# Variants of a helical minibinder for ribosomal protein bS20

The starting design is a 67-residue minibinder that lays two helices against a largely helical face of its target, bS20, a protein of the bacterial small ribosomal subunit.

Target sequence: MANHKSAEKRYRQNKLRNARNTHIRSTMRTYVKQVRQAVAAGDKEAAAATMARAVPYIDKAASKGVIHKATASRKISRLTKLVNALD

Starting design: MPDLSPMSARELAVWADKVEGDIDAVEDRLEANGPDDEEGNAALAILRRQARLILRHIDRVAREAAQ

Predicted complex (target, then binder):
């Protein structure tokens, strides 16, 4: 197999990209989870505040290509709808 | 399986958190194992179907709240 060095380089480059993407996704996930936890607690003001912090990270994930822009837009829209549906 | 029709925003948020957490774990596994992980790919397909169902119910709840 003439490509074993190329496969090793490709694996290492993929591993580095995956680690960056995992970090961005993990940060986004933490803030999205905080929004959902605040909604589950019924605390509309906390949910709105955590949503305001989450949006920049969802947008960052889309900007970095971790998620598609349409996916980011749907995540923001659905979280906003959950927050707005609170009493 | 609970009847999703009467689920509140609070209940949908709890369920969405669980499903999204499971998706995150499977996606992390697929990044580590690569695209040949048939078990991971099958699990992701199931979880994505559950996420679509949740999204339909969130959309319903949001329409009712906006009236």
């Amino acid at each position: 197999m003439a490509n074993h060095k190329s496969a090793e380089k490709r694996y290492r480059q993929n591993k580095l990209r995956n680690a960056r993407n995992t970090h961005i996704r993990s940060t986004m996930r933490t803030y999205v989870k905080q929004v959902r936890q605040a909604v589950a607690a019924g605390d509309k003001e906390a949910a709105a505040a955590t949503m305001a912090r989450a949006v920049p990270y969802i947008d960052k994930a889309a900007s970095k290509g971790v998620i598609h822009k349409a996916t980011a837009s749907r995540k923001i829209s659905r979280l906003t709808k959950l927050v707005n549906a609170l009493d | 399986m609970p009847d999703l029709s009467p689920m509140s925003a609070r209940e949908l948020a709890v369920w969405a958190d669980k499903v999204e957490g499971d998706i995150d774990a499977v996606e992390d596994r697929l990044e580590a194992n690569g695209p040949d992980d048939e078990e991971g790919n099958a699990a992701l397909a199931i979880l994505r179907r559950q996420a679509r169902l949740i999204l339909r119910h969130i959309d319903r709840v949001a329409r009712e709240a906006a009236q």

On the binder's first helix, Asp24 and Asp28 form salt bridges with target Arg29, Asp17 lies against target Lys33 and Arg36, and Glu20 also meets Arg36. Binder Ala13 rests on target Val39 and Leu82, while binder Arg10 hydrogen-bonds to the backbone of target Ala40. From the second helix, Leu55, Ile58, Asp59 and Ala62 cover target Arg78, Lys81 and Leu82.

All structures and binding effects here are computed, not measured, and may be mistaken. Each mutant is made from, and compared with, the best binder so far, called the incumbent.

## Aspartate 28 to glutamate

In the prediction, aspartate 28 to glutamate appears to impair binding. Asp28 forms a salt bridge with target Arg29, and the mutant has no reliable pose. Glutamate keeps the charge but adds a methylene group, so reach may matter here as well as charge.

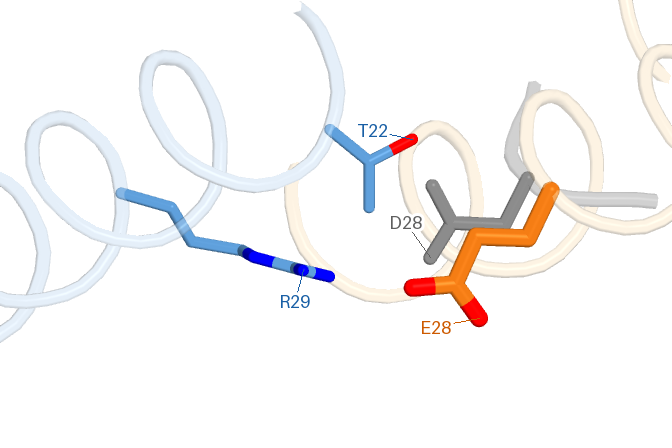
Aspartate 28 (gray) to glutamate (orange), overlaid on the incumbent's pose, with target Thr22 and Arg29 in blue. In every panel, a dashed line is a polar contact in that particular model; the discussion ignores those that don't recur across predictions.

## Alanine 13 to isoleucine

Checked computationally, alanine 13 to isoleucine looks like a downgrade. The alanine's methyl group sits against target Val39 and Leu82, whereas the mutant cannot be placed with confidence. The patch is hydrophobic but may lack room for a larger, branched side chain.

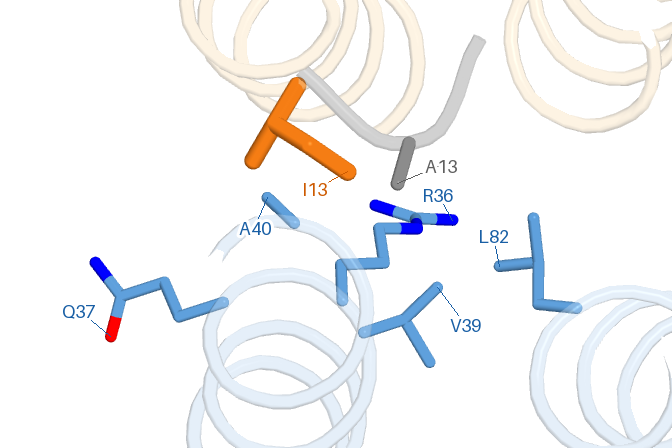
Alanine 13 to isoleucine, with target Arg36, Val39, Ala40 and Leu82.

## Glutamate 20 to glutamine

Per the model, glutamate 20 to glutamine probably impairs recognition of the target severely. Glu20 lies against target Arg36, and no dependable pose emerges after the mutation. Glutamine is nearly the same shape but neutral, which suggests that negative charge matters beside this basic surface.

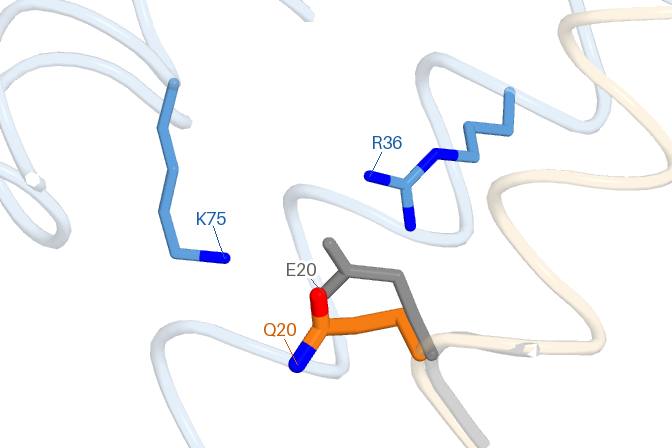
Glutamate 20 to glutamine, overlaid on the incumbent's pose, with target Arg36 and Lys75.

## Isoleucine 58 to aspartate and valine 61 to tyrosine

With isoleucine 58 to aspartate and valine 61 to tyrosine, the binder is predicted to bind less tightly. Ile58 rests on target Leu82 and Val61 grazes target Ala85, but the mutant's placement is uncertain. A charge against leucine or a crowded aromatic ring could each be responsible.

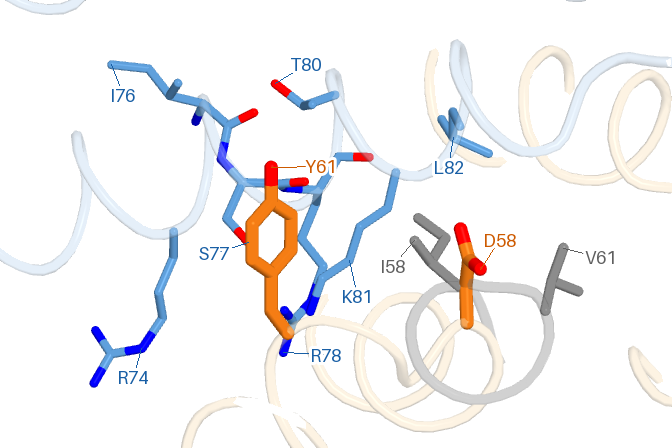
Isoleucine 58 to aspartate and valine 61 to tyrosine, overlaid on the incumbent's pose, with target Arg78, Lys81 and Leu82.

## Glutamate 31 to glutamine

In the glutamate 31 to glutamine mutant, predicted binding is preserved. Glu31 only brushes target Asn18 and Thr22, and Gln31 makes no lasting contact, while binder Ala13 picks up target Ala40. This peripheral charge seems dispensable, but the starting design remains the incumbent.

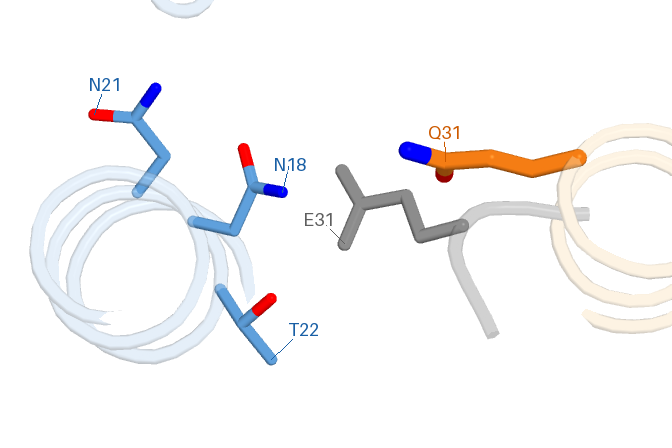
Glutamate 31 to glutamine, with target Asn18, Asn21 and Thr22.

## Alanine 9 to leucine

Alanine 9 to leucine appears to weaken modelled binding. Ala9 is just within reach of target Val39, Leu82 and Ala85. Leucine could in principle fill out that hydrophobic contact, yet the mutant has no trustworthy pose, so the space may be tighter than it looks.

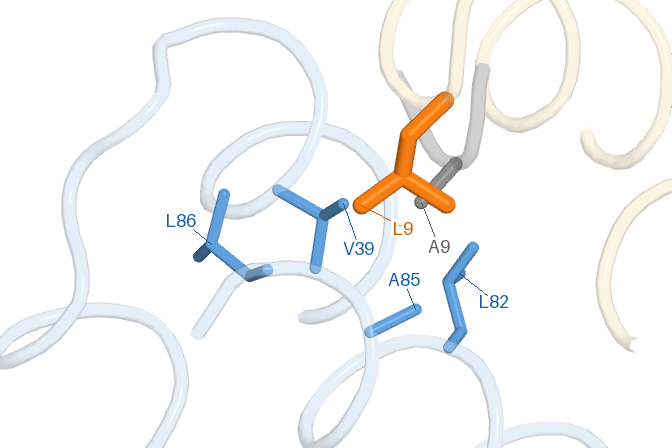
Alanine 9 to leucine, with target Val39, Leu82, Ala85 and Leu86.

## Arginine 10 to tyrosine and aspartate 24 to tyrosine

By computation, arginine 10 to tyrosine with aspartate 24 to tyrosine looks like a step down. Arg10 hydrogen-bonds to the backbone of target Ala40, and Asp24 pairs with target Arg29. Where the tyrosines sit is unresolved, but they offer neither arginine's flexible reach nor aspartate's charge, and either loss could matter.

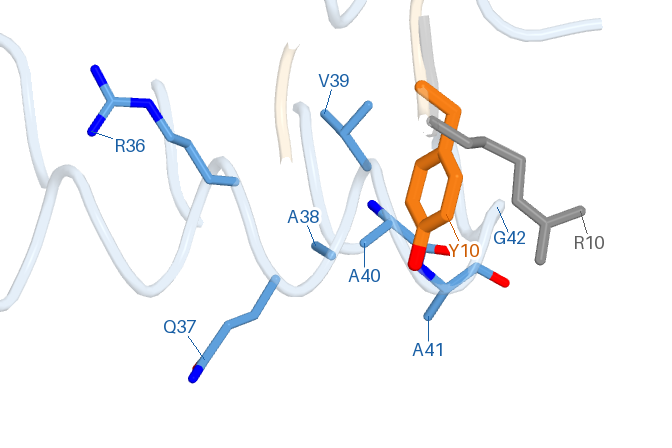
Arginine 10 to tyrosine, overlaid on the incumbent's pose, with target Arg36 through Gly42.

## Glutamate 20 to asparagine

According to the model, glutamate 20 to asparagine probably impairs recognition. The acid beside target Arg36 becomes a shorter, neutral amide, and the mutant finds no convincing pose. Both amides fall short of glutamate, again pointing to charge, though the contacts do not explain why asparagine costs less than glutamine.

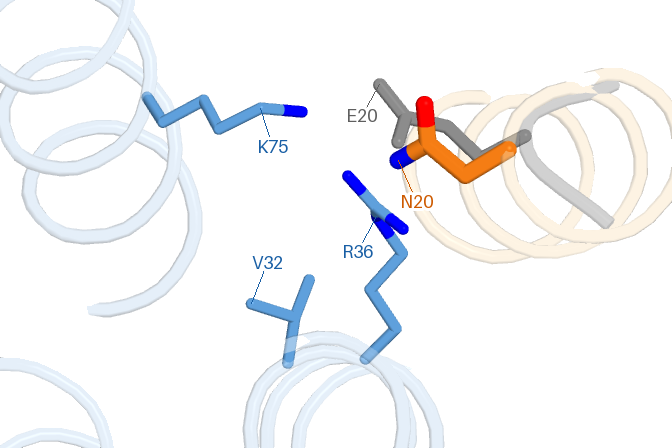
Glutamate 20 to asparagine, overlaid on the incumbent's pose, with target Val32, Arg36 and Lys75.

## Glutamate 20 to glutamine and alanine 62 to arginine

With glutamate 20 to glutamine and alanine 62 to arginine, the binder is expected to bind far less tightly. Ala62 touches target Lys81, where arginine might meet repulsion, but the mutant's pose is too uncertain to tell. Glutamine at position 20 is already very costly alone, and the arginine does not rescue it.

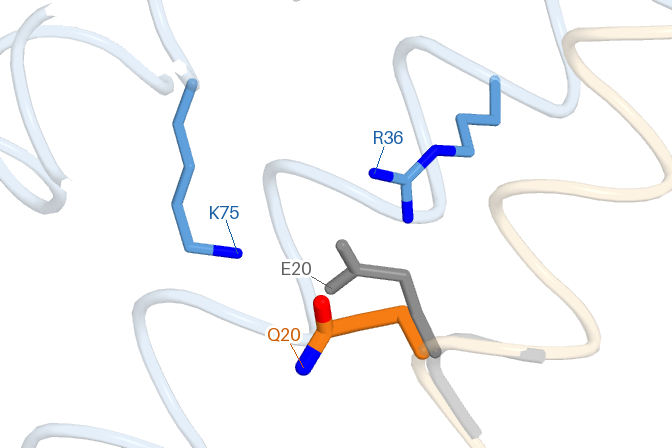
Glutamate 20 to glutamine, overlaid on the incumbent's pose, with target Arg36 and Lys75.

## Arginine 10 to tryptophan and alanine 16 to glutamine

For the mutant with arginine 10 to tryptophan and alanine 16 to glutamine, computed binding is diminished. Arg10 lies against target Ala40, Gly42 and Leu86, while Ala16 scarcely reaches target Arg36. The new contacts cannot be assigned reliably. Losing the arginine's hydrogen bond to the target backbone is a plausible cause, though the glutamine may contribute.

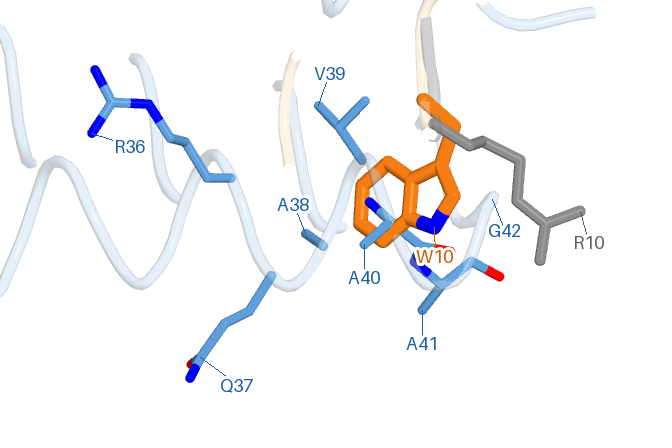
Arginine 10 to tryptophan, overlaid on the incumbent's pose, with target Arg36 through Gly42.

## Leucine 55 to isoleucine and aspartate 59 to serine

Leucine 55 to isoleucine with aspartate 59 to serine appears to reduce predicted binding. Both original residues lean on target Arg78, and Asp59 forms a salt bridge with target Lys81. The mutant has no well-defined placement. Serine cannot keep that ion pair, and isoleucine suits a helix less well than leucine, so either could be at fault.

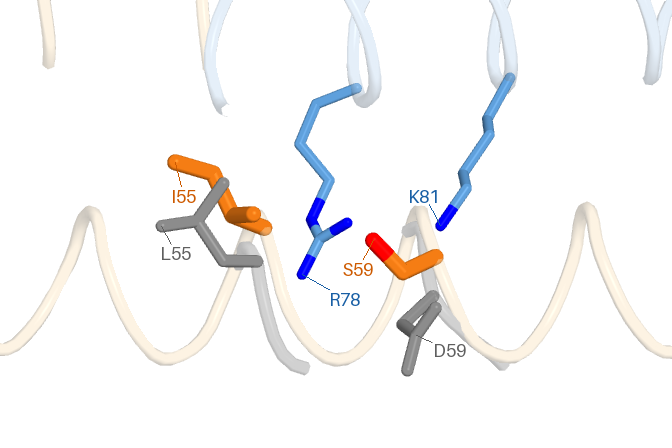
Leucine 55 to isoleucine and aspartate 59 to serine, overlaid on the incumbent's pose, with target Arg78 and Lys81.

## Isoleucine 58 to tryptophan

When modelled, isoleucine 58 to tryptophan looks like a downgrade. Ile58 makes a hydrophobic contact with target Leu82, and the mutant yields no credible pose. Tryptophan is also hydrophobic but much bulkier, suggesting that size and shape count here.

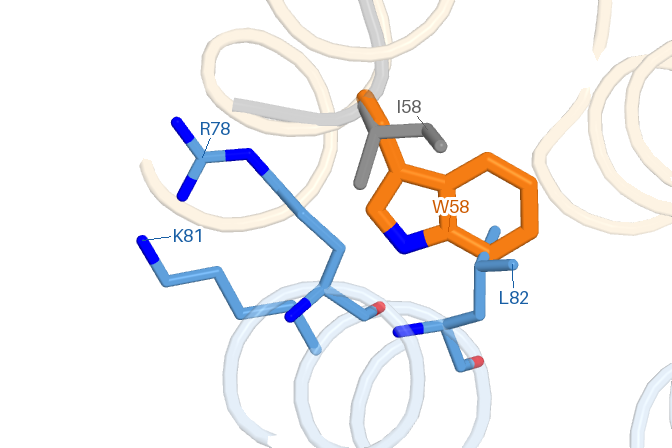
Isoleucine 58 to tryptophan, overlaid on the incumbent's pose, with target Arg78, Lys81 and Leu82.

## Leucine 55 to aspartate

Per the model, leucine 55 to aspartate probably enhances recognition greatly. Leucine simply rests against target Arg78, whereas aspartate keeps that contact and forms salt bridges with target Arg74 and Arg78. Elsewhere, binder Ala13 settles against target Ala40, and binder Val61 against target Ala85. The likely reason for the gain is that a carboxylate complements positive charges that leucine leaves unanswered. This mutant becomes the incumbent.

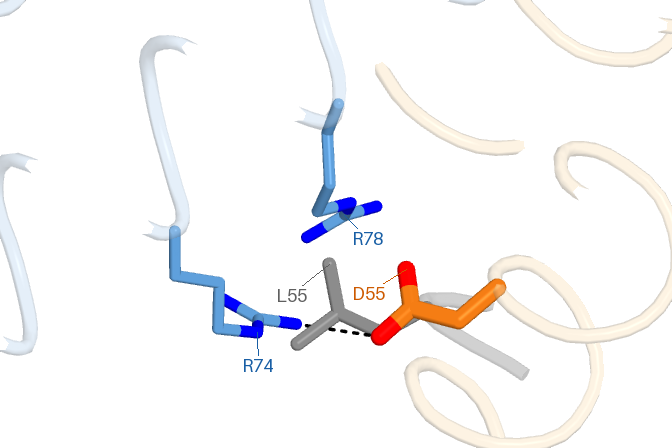
Leucine 55 to aspartate, with target Arg74 and Arg78.

## Alanine 9 to methionine and alanine 16 to glycine

With alanine 9 to methionine and alanine 16 to glycine, the binder is predicted to bind far less tightly than the new incumbent. There, Ala9 sits on target Ala85 and Ala16 skims target Arg36. The mutant's pose is unresolved. Methionine may crowd its site, as leucine seems to, and glycine may loosen the first helix.

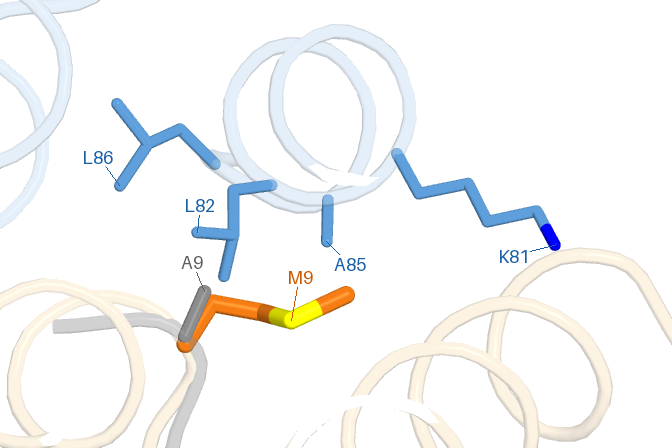
Alanine 9 to methionine, overlaid on the incumbent's pose, with target Lys81, Leu82, Ala85 and Leu86.

## Arginine 10 to tyrosine and alanine 65 to phenylalanine

In the mutant with arginine 10 to tyrosine and alanine 65 to phenylalanine, predicted binding is diminished. Tyr10 lies against target Arg36 and Ala40 without arginine's hydrogen bond to the backbone, while Phe65 touches target Ala85 as alanine does.

The binder shifts, and its Asp17 and Glu20 gain salt bridges with target Lys75. However, its Ala9 leaves target Ala85 and its Ala13 leaves target Val39 and Ala40. The new ion pairs apparently do not make up for these losses.

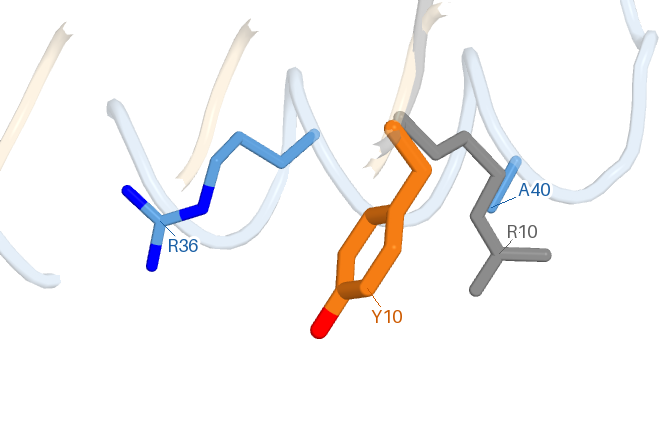
Arginine 10 to tyrosine, with the incumbent overlaid on the new pose beside target Arg36 and Ala40.

## Alanine 13 to isoleucine, with Asp55 present

On this incumbent, alanine 13 to isoleucine appears to impair modelled binding sharply. Ala13 fits against target Arg36, Val39 and Ala40, and Ile13 trades Ala40 for target Leu79 and Leu82 as the pose moves. Binder Ala9 and Leu12 now meet target Leu82, and binder Val14 meets target Arg36.

In exchange, binder Ala9, Arg10 and Asp17 lose target Ala85, Gly42 and Lys33, respectively. Isoleucine fares poorly in both backgrounds, probably because its bulk displaces the helix.

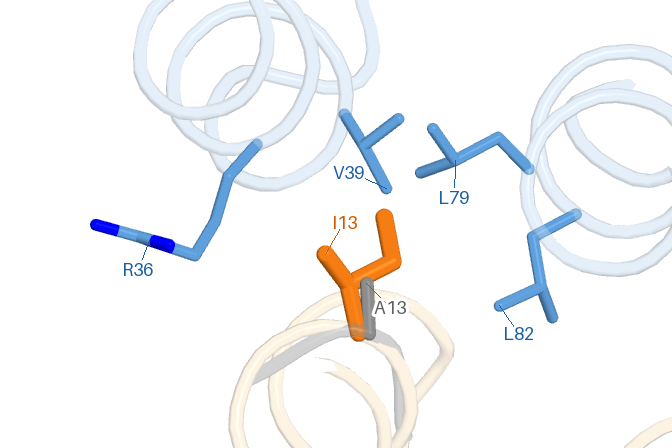
Alanine 13 to isoleucine, with the incumbent overlaid on the new pose beside target Arg36, Val39, Leu79 and Leu82.

## Alanine 9 to proline and valine 61 to leucine

Checked computationally, alanine 9 to proline with valine 61 to leucine looks like a wash. Both positions keep their contact with target Ala85, and Pro9 also reaches target Leu86. Proline is compact and often tolerated at the start of a helix, which may explain why it fits here. Neither mutation is carried forward.

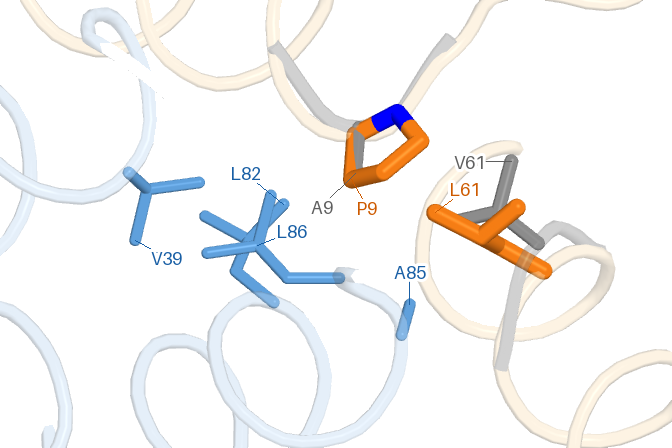
Alanine 9 to proline and valine 61 to leucine, with target Val39, Leu82, Ala85 and Leu86.

## Alanine 16 to aspartate and glutamate 31 to arginine

According to the model, alanine 16 to aspartate with glutamate 31 to arginine probably enhances recognition. Where Ala16 only grazes target Arg36, Asp16 lies against it and forms a salt bridge with target Arg78. Arg31 makes fuller contact with target Arg25 than glutamate does, but brings its positive charge near target Arg25 and Arg29.

The aspartate is chemically easier to rationalize, yet neither mutation is tested alone, so the gain belongs to the pair. Both join Asp55 in the incumbent.

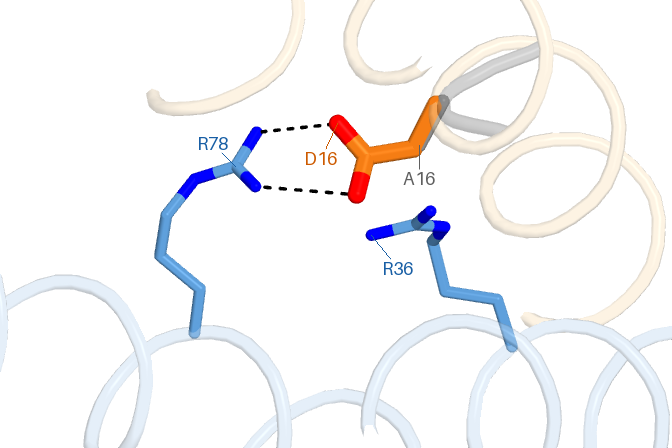
Alanine 16 to aspartate, with target Arg36 and Arg78.

## Alanine 9 to tyrosine and alanine 62 to tryptophan

With alanine 9 to tyrosine and alanine 62 to tryptophan, the binder is expected to bind much less tightly. Ala9 and Ala62 sit against target Ala85 and Lys81, respectively, and the mutant cannot be positioned reliably. A large ring at either site may hold the helices off the target. The incumbent stands.

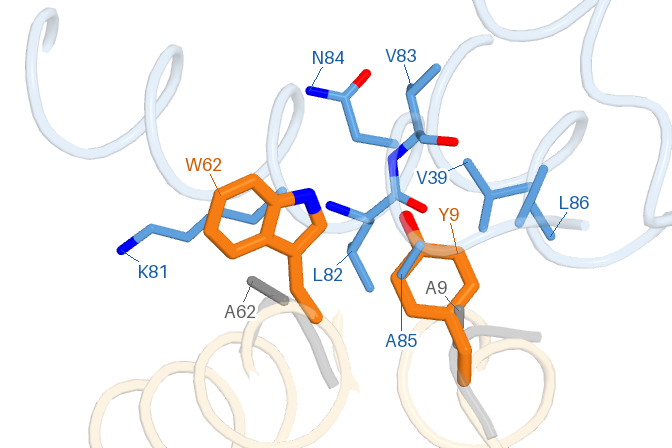
Alanine 9 to tyrosine and alanine 62 to tryptophan, overlaid on the incumbent's pose, with target Val39 and Lys81 through Leu86.

## The resulting design

The best design of the series carries leucine 55 to aspartate, alanine 16 to aspartate and glutamate 31 to arginine. It is predicted to bind far better than the start, and its interface is modelled with confidence.

Final design: MPDLSPMSARELAVWDDKVEGDIDAVEDRLRANGPDDEEGNAALAILRRQARLIDRHIDRVAREAAQ

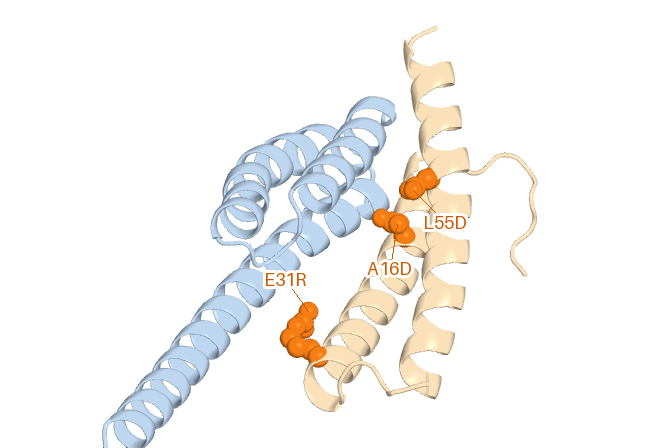
The whole final complex, with the target in pale blue, the binder in pale orange and the side chains that differ from the start as orange spheres.

## What bS20 wants from a binder

Above all, the predictions favor acids facing the target's arginines and lysines. Binder Asp55, the one mutation shown to help by itself, pairs with target Arg74 and Arg78. In the final design so does binder Glu20, for which neutral amides are poor substitutes. Binder Asp16 pairs with target Arg78, Asp17 with target Lys33 and Arg36, Asp24 and Asp28 with target Arg29, and Asp59 with target Lys81. At binder position 28, aspartate is preferred to the longer glutamate, while peripheral position 31 needs no acid.

Around target Val39, Ala40, Leu82 and Ala85, the predictions favor compact side chains on the binder: alanine at 13, alanine or perhaps proline at 9, and isoleucine at 58. They also support keeping binder Arg10, with its hydrogen bond to the backbone of target Ala40, and binder Ala62, although these are only changed alongside other residues. The changes to avoid are neutralizing position 20, lengthening the acid at 28 and adding bulky side chains at 9, 13 or 58.